# Substitutions in a nanobody against a DksA/TraR zinc finger protein

The target was the zinc finger DksA/TraR C4-type domain-containing protein from an Actinomycetes bacterium.

Target sequence, possibly a single domain: MTDAESPNEALNDLHERVSDQIEELESRTTTPDTDASFADTAQVTAELDEQRSLTAELRELLDDVERALARLDDGTYGTCEVCGVEIGDERLAELPATRFCIQHAA

Starting nanobody, numbered sequentially along the chain: QVQLVESGGALVQPGGSLRLSCAASGFTSNIYSARWYRQAPGKEREWVAGMNRYSGSTSYEDSVKGRFTISRDDARNTVYLQMNSLKPEDTAVYYCNVFSRRFYWGQGTQVTVSS

Structure prediction before any mutation:
Amino acid sequence: MTDAESPNEALNDLHERVSDQIEELESRTTTPDTDASFADTAQVTAELDEQRSLTAELRELLDDVERALARLDDGTYGTCEVCGVEIGDERLAELPATRFCIQHAA
Amino acid sequence: QVQLVESGGALVQPGGSLRLSCAASGFTSNIYSARWYRQAPGKEREWVAGMNRYSGSTSYEDSVKGRFTISRDDARNTVYLQMNSLKPEDTAVYYCNVFSRRFYWGQGTQVTVSS
């Protein structure tokens, strides 16, 4: 009996975790901080900008996951989008949302 | 216990180079993305560089573009920031931030660029 996680299971788990983190960060951004003073305005603004930046990076990751799920559906999962070669199994196990072989990953 | 430990900060002369390391330990899930922030004395923390391990994309703040390179060593679970052509305005505490199941921050490593 193996405990190996299928690509679909791995991608859905990652999608859930990223979505949950985005929702958590957005709930803090959309809930006004009524305790902020004028003396703290620059710090509060910087913290909101940082949260927005982190959320944007998570949305990029979520987009990668959704594209990988679509590639499972259309049968192209596991091949490099640039050159078409098969992405190695070890790389896919570590990074299930990757669309690139090691040669074309940055 | 999940930990991020930055290292490699030092005092260096202008024009010098440093490589910062961010070693991750205790993670039960893979690290999916990473970024470096810095905070200069009297200023707010600002983003410096980031990477997404899935797309392989990297990005940089304009003032460090061409001088700094973010990279990773998957075998050591470590993220690096190579800093070349350092300037006094690069003086700051540098923080590593990674996403796994949530965002994690390191404690920071001090970089000082001074003659």

All structures and changes in binding described here were computed, not measured.

## Serine 55 to threonine

With serine 55 to threonine in CDR2, the prediction was that the binder may well bind the target less avidly. Threonine keeps the hydroxyl and adds a methyl group, but neither version settled into a reliable pose, so no contact could explain the difference. The starting sequence remained the template, the best design so far.

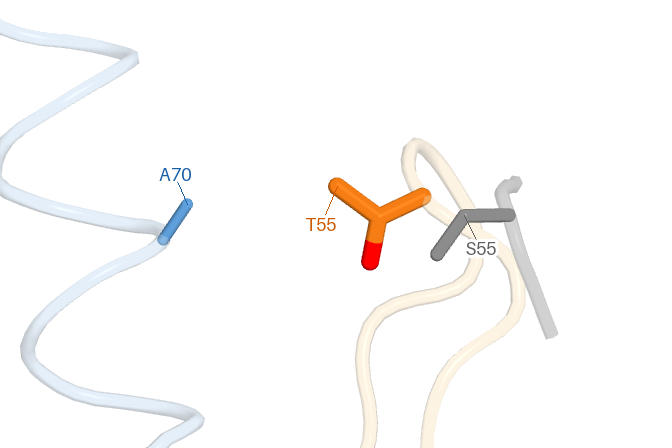
Serine 55 to threonine near target Ala70, with the old binder laid onto the new pose, the old side chain in gray, the new one in orange and target residues in blue. In every panel, a dashed line is a polar contact in that particular model; the text goes by what most predictions agree on, which may be fewer bonds.

## Arginine 101 to serine

For arginine 101 to serine in CDR3, the predicted binding verdict was favorable. The binder now had a credible pose, although Ser101 itself only grazed target Gln21. Removing a long, positively charged side chain may have let the loop approach the helix that carries target Arg17. This design became the template.

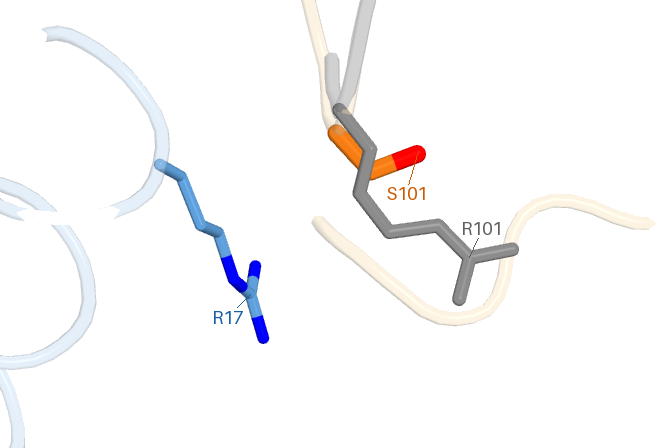
Arginine 101 to serine, shown with target Arg17.

## Serine 33 to arginine

The binder bearing serine 33 to arginine in CDR1 fell far short of the template in predicted binding. Ser33 had lightly touched target Glu57, and with arginine the pose became unreliable. An acidic neighbor can look like an invitation for a positive charge, but there was probably too little room for so long a side chain. Serine stayed.

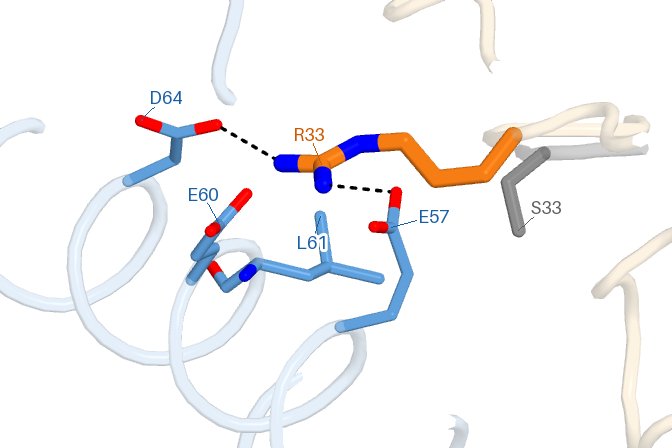
Serine 33 to arginine, shown with target Glu57, Glu60, Leu61 and Asp64.

## Phenylalanine 103 to leucine

With phenylalanine 103 to leucine in CDR3, the binder was expected to bind much more avidly. Phe103 had packed against target Gln21, Leu25, Leu54 and Leu58. Leu103 kept the contacts with those leucines and hydrogen-bonded to Gln21 through its backbone.

Elsewhere, binder Arg35 gained packing against target Glu57, while binder Tyr37 hydrogen-bonded to target Ser53 and binder Trp47 packed against that same serine. A hydrogen bond from binder Ser29 to target Arg17 was lost. Leucine probably fitted between the helices better than a rigid ring, letting the rest of the binder settle. This became the new template.

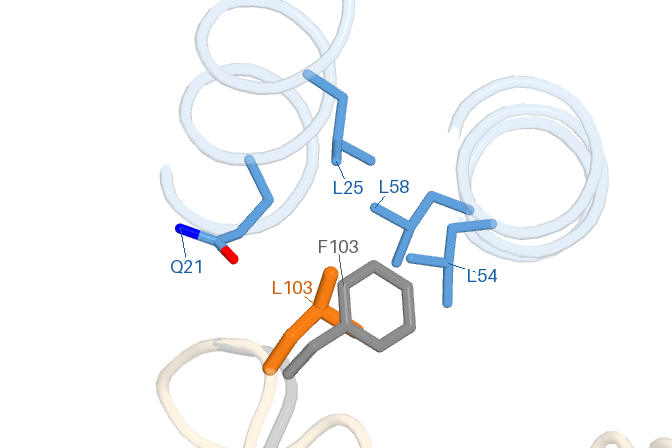
Phenylalanine 103 to leucine, shown with target Gln21, Leu25, Leu54 and Leu58.

## Leucine 103 to valine

The computed verdict on leucine 103 to valine was strongly unfavorable. Val103 kept the backbone hydrogen bond to target Gln21 and packed on Gln21 and Leu54, but no longer reached Leu25 or Leu58. Binder Tyr37 also lost its packing on target Leu54, and new contacts from binder Tyr32, Arg35 and Tyr37 did not compensate. Valine is a carbon shorter than leucine and apparently underfilled a patch for which phenylalanine had been too bulky. Leucine was retained.

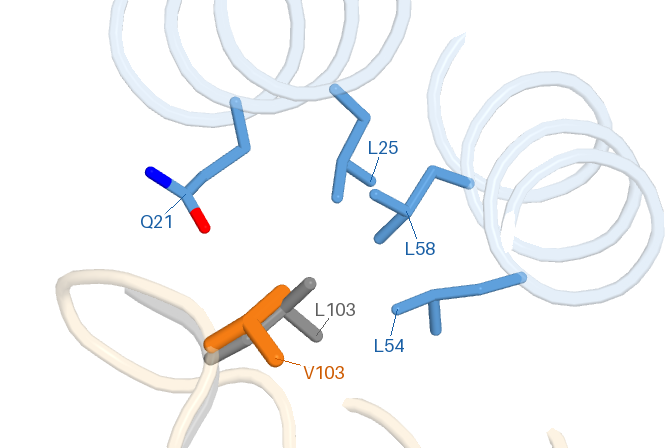
Leucine 103 to valine, shown with target Gln21, Leu25, Leu54 and Leu58.

## Glycine 50 to arginine and serine 57 to tyrosine

The binder bearing glycine 50 to arginine and serine 57 to tyrosine, both in CDR2, was predicted to perform about like the template. Gly50 had only brushed target Glu57, whereas Arg50 packed against it and formed a salt bridge with Glu60. Binder position 57 made no lasting contact as either residue.

Meanwhile, binder Tyr37 and Trp47 lost their contacts with target Ser53, Trp47 lost its hydrogen bond to target Glu57, and binder Asp74 came near the like charge of target Glu94. These costs may have canceled the salt bridge and some added packing. Neither substitution was carried forward.

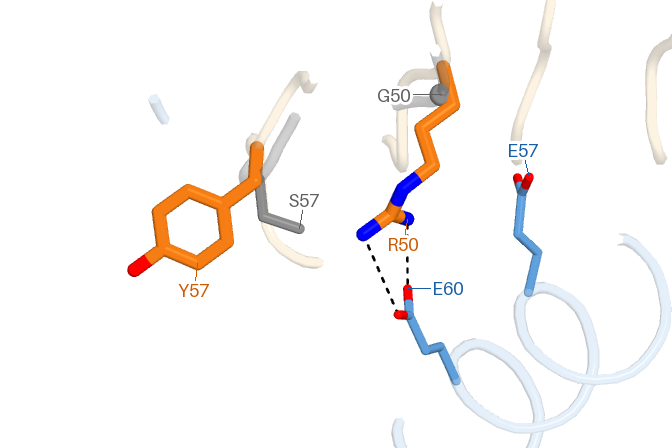
Glycine 50 to arginine and serine 57 to tyrosine, shown with target Glu57 and Glu60.

## Serine 33 to arginine and arginine 35 to tyrosine

With serine 33 to arginine and arginine 35 to tyrosine in CDR1, the binder was modelled as binding far less avidly. In the template, Ser33 packed on target Leu61, and Arg35 both packed against target Glu57 and formed a salt bridge with it. The pair of substitutions left no dependable pose. Moving the positive charge along the strand evidently did not replace that arrangement, though this design could not apportion the loss. Both were dropped.

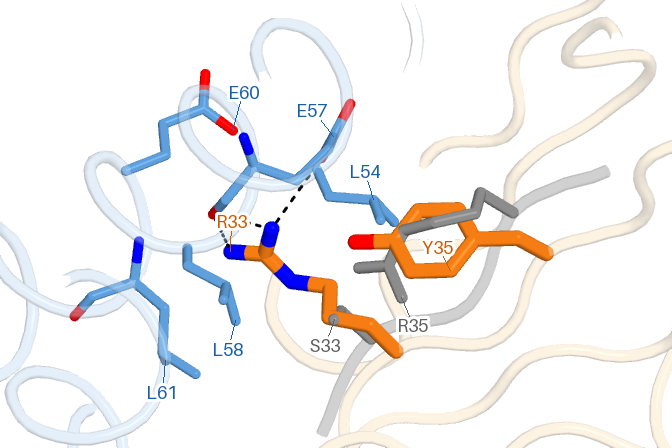
Serine 33 to arginine and arginine 35 to tyrosine, shown with target Leu54, Glu57, Leu58, Glu60 and Leu61.

## Asparagine 52 to phenylalanine

For asparagine 52 to phenylalanine in CDR2, the predicted verdict was very unfavorable. Asn52 had hydrogen-bonded to target Asp64, which a phenyl ring cannot do, and Phe52 lay against target Glu57 instead. Despite some new contacts elsewhere, binder Arg35 lost its packing on Glu57, and binder Tyr37 let go of target Ser53 and Leu54. The ring seems to have both removed a polar anchor and shifted the binder. The template kept asparagine.

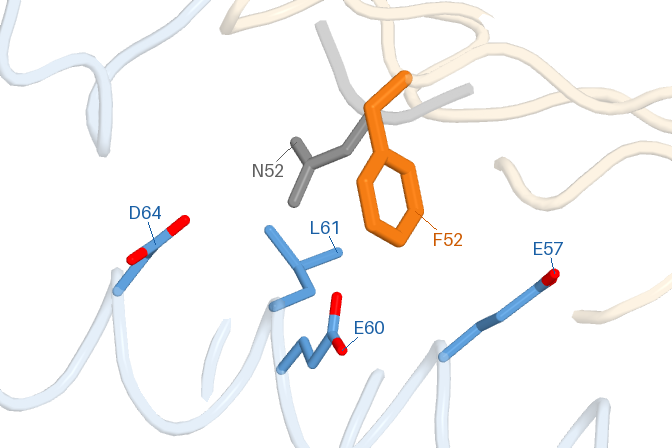
Asparagine 52 to phenylalanine, shown with target Glu57, Glu60, Leu61 and Asp64.

## Serine 55 to valine

The binder bearing serine 55 to valine underperformed the template in the predictions. Ser55 had made only glancing contact with target Asp64 and Phe100. Val55 packed on Phe100, and binder Tyr54 gained a backbone hydrogen bond to target Thr98. Those gains did not explain the decline, though a branched side chain might suit this part of CDR2 poorly. Valine was not kept.

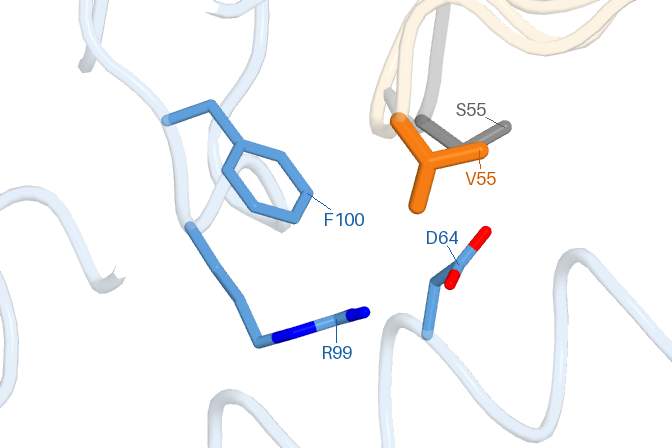
Serine 55 to valine, shown with target Asp64, Arg99 and Phe100.

## Arginine 35 to tyrosine

With arginine 35 to tyrosine alone, the binder was expected to bind much less avidly. Arg35 had supplied packing and a salt bridge to target Glu57, and with tyrosine no trustworthy pose emerged. A neutral ring cannot replace that charge pairing, so Arg35 was probably a main anchor. This substitution was damaging even without arginine at binder position 33, and it was discarded.

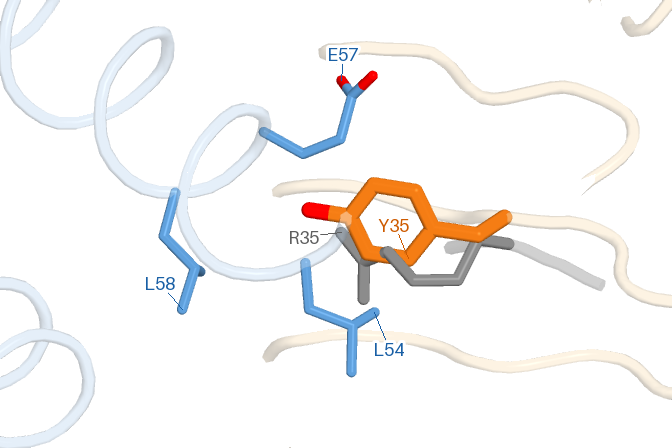
Arginine 35 to tyrosine, shown with target Leu54, Glu57 and Leu58.

## Asparagine 52 to tyrosine

The modelled verdict on asparagine 52 to tyrosine was sharply unfavorable. Where Asn52 had hydrogen-bonded to target Asp64, tyrosine left the binder without a convincing pose. Its hydroxyl can donate a hydrogen bond, but sits much farther from the backbone than the asparagine amide. As with phenylalanine, the ring was probably too large, and the template was unchanged.

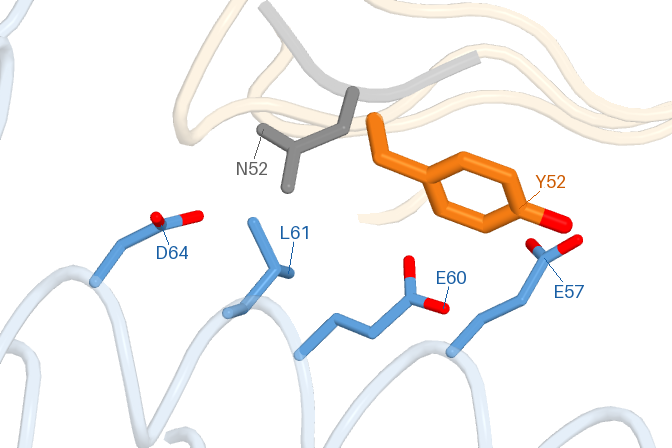
Asparagine 52 to tyrosine, with the variant laid onto the earlier design's pose, shown with target Glu57, Glu60, Leu61 and Asp64.

## Serine 55 to tyrosine

The binder bearing serine 55 to tyrosine was predicted to trail the template. Unlike the lightly touching serine, Tyr55 hydrogen-bonded to target Asp64, packed on Phe100 and made a backbone-to-backbone hydrogen bond with Ala106. Binder Gly56 paired similarly with target Ala105.

However, binder Arg35 traded its packing on target Glu57 for target Leu54, and binder Tyr37 lost its contacts with target Ser53 and Leu54. The local gains may have come at the expense of the fit along the helix. Serine stayed.

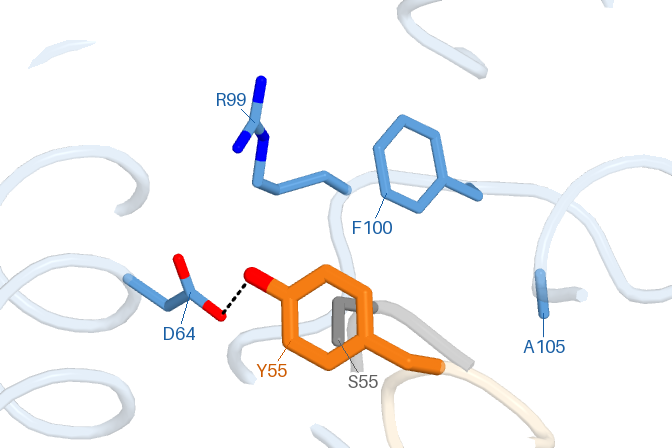
Serine 55 to tyrosine, shown with target Asp64, Arg99, Phe100 and Ala105.

## Asparagine 30 to serine and tyrosine 54 to phenylalanine

With asparagine 30 to serine in CDR1 and tyrosine 54 to phenylalanine in CDR2, the binder was predicted to bind far more avidly. Ser30 did what Asn30 had done, packing on target Glu94 and hydrogen-bonding to its backbone.

Binder Tyr54 had sat among target Leu14, Leu61, Asp64, Leu95, Pro96, Ala97 and Thr98. Phe54 kept all of these but Pro96 and added a backbone hydrogen bond to Thr98. Burying a hydroxyl is costly without a good partner, so this largely nonpolar pocket may have preferred the plain ring, although the pair alone could not establish that. Both substitutions entered the template.

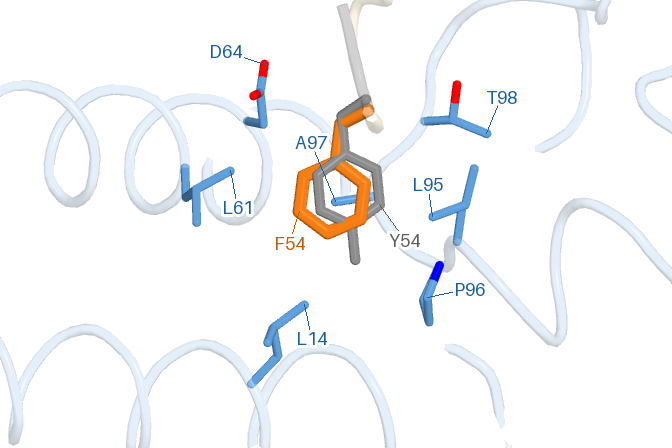
Tyrosine 54 to phenylalanine, shown with target Leu14, Leu61, Asp64, Leu95, Pro96, Ala97 and Thr98.

## Serine 30 to asparagine

For serine 30 to asparagine, the predicted binding verdict was neutral. Either residue packed on target Glu94 and hydrogen-bonded to its backbone, although binder Phe54 lost its packing on target Leu14 in this design. Since restoring asparagine made little difference, the preceding gain could be attributed mainly to Phe54. The template kept Ser30.

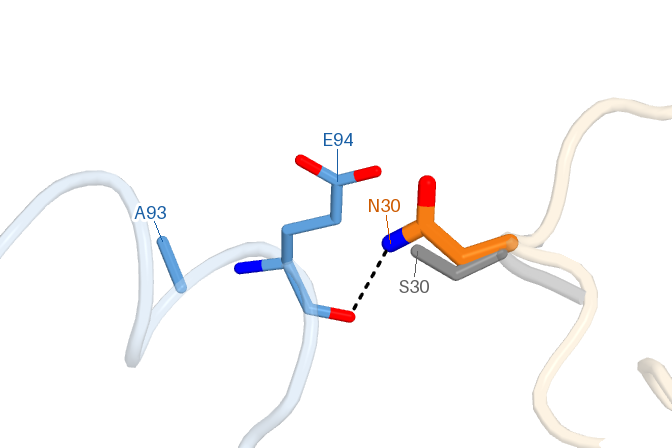
Serine 30 to asparagine, shown with target Ala93 and Glu94.

## Asparagine 52 to valine

The binder bearing asparagine 52 to valine came out behind the template in computed binding. Val52 exchanged the hydrogen bond to target Asp64 for packing on Glu60 and Leu61, and binder Ser55 and Leu103 picked up contacts. Valine is close to asparagine in size, so the decline suggested that the hydrogen bond itself mattered, with bulk perhaps adding to the larger losses from the aromatic residues. Asparagine was retained.

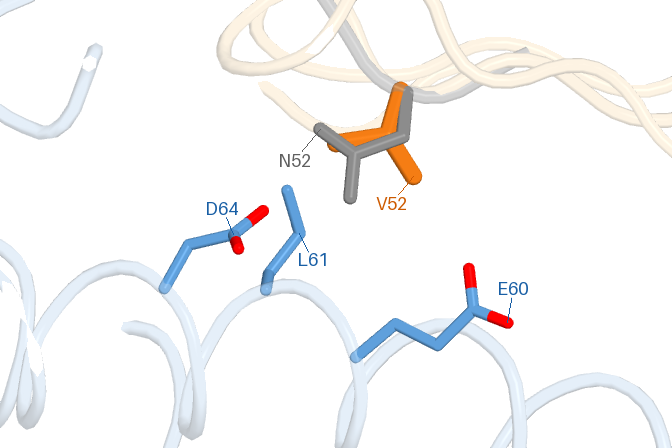
Asparagine 52 to valine, shown with target Glu60, Leu61 and Asp64.

## Serine 101 to threonine

With serine 101 to threonine, the prediction was that the binder may well bind just as before. Ser101 had by now only skimmed target Arg17, while Thr101 packed against it. The extra contact brought no clear benefit, suggesting that either small, neutral side chain would serve here. The template did not change.

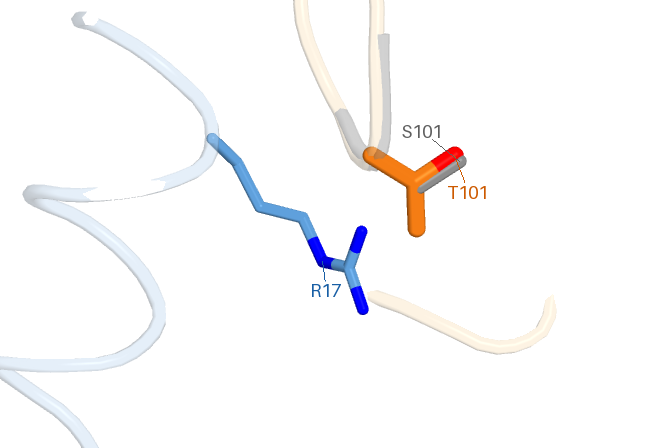
Serine 101 to threonine, shown with target Arg17.

## Serine 55 to phenylalanine

The predicted verdict on serine 55 to phenylalanine was unfavorable. Ser55 had faintly touched target Phe100 and Ala105, and Phe55 packed on Phe100 with no other contact changes to account for the loss. Threonine, valine, tyrosine and phenylalanine had all fared worse than serine, so this loop position may simply favor a small residue. The substitution was not adopted.

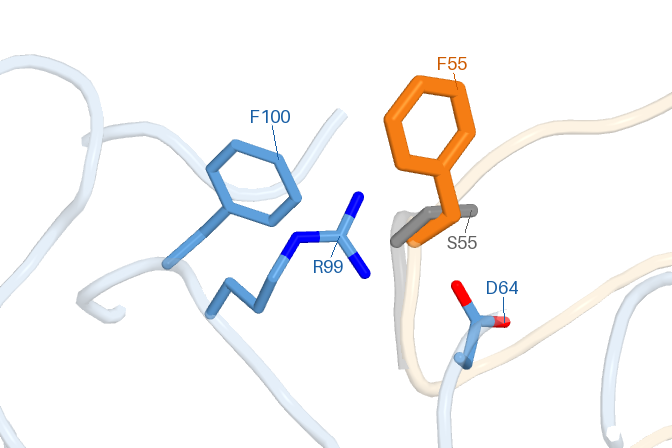
Serine 55 to phenylalanine, shown with target Asp64, Arg99 and Phe100.

## The best design and what the target wanted

The best design combined arginine 101 to serine, phenylalanine 103 to leucine, asparagine 30 to serine and tyrosine 54 to phenylalanine. It had a confidently modelled interface and far better predicted binding than the start.

Final sequence: QVQLVESGGALVQPGGSLRLSCAASGFTSSIYSARWYRQAPGKEREWVAGMNRFSGSTSYEDSVKGRFTISRDDARNTVYLQMNSLKPEDTAVYYCNVFSSRLYWGQGTQVTVSS

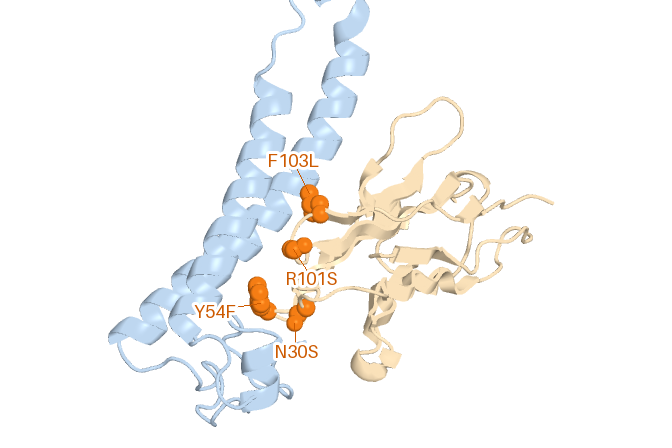
The whole final complex, with the target in pale blue, the binder in pale orange and side chains that differ from the start as orange spheres.

The predictions favored closely fitted hydrophobic residues at two sites. Binder position 103 did best with leucine against target Leu25, Leu54 and Leu58, and binder position 54 with phenylalanine between target Leu14, Leu61 and the loop from Leu95 to Thr98. Between them, binder Phe99, which was never varied, packed on target Arg17, Val18, Gln21, Leu58 and Leu61.

The favored polar anchors were binder Arg35, paired with target Glu57, and binder Asn52, hydrogen-bonded to target Asp64. Untested supporting contacts included salt bridges from binder Arg45 to target Glu50 and from binder Arg53 to target Glu94, along with framework Tyr37 and Trp47 against target Ser53.

Elsewhere on the binder, the predictions favored serine at 33 and 55, serine or threonine at 101, and serine or asparagine at 30. They argued against arginine at 33 or 101, tyrosine at 35 or 54, aromatic residues or valine at 52, phenylalanine or valine at 103, and enlarging 55, even when that added contacts.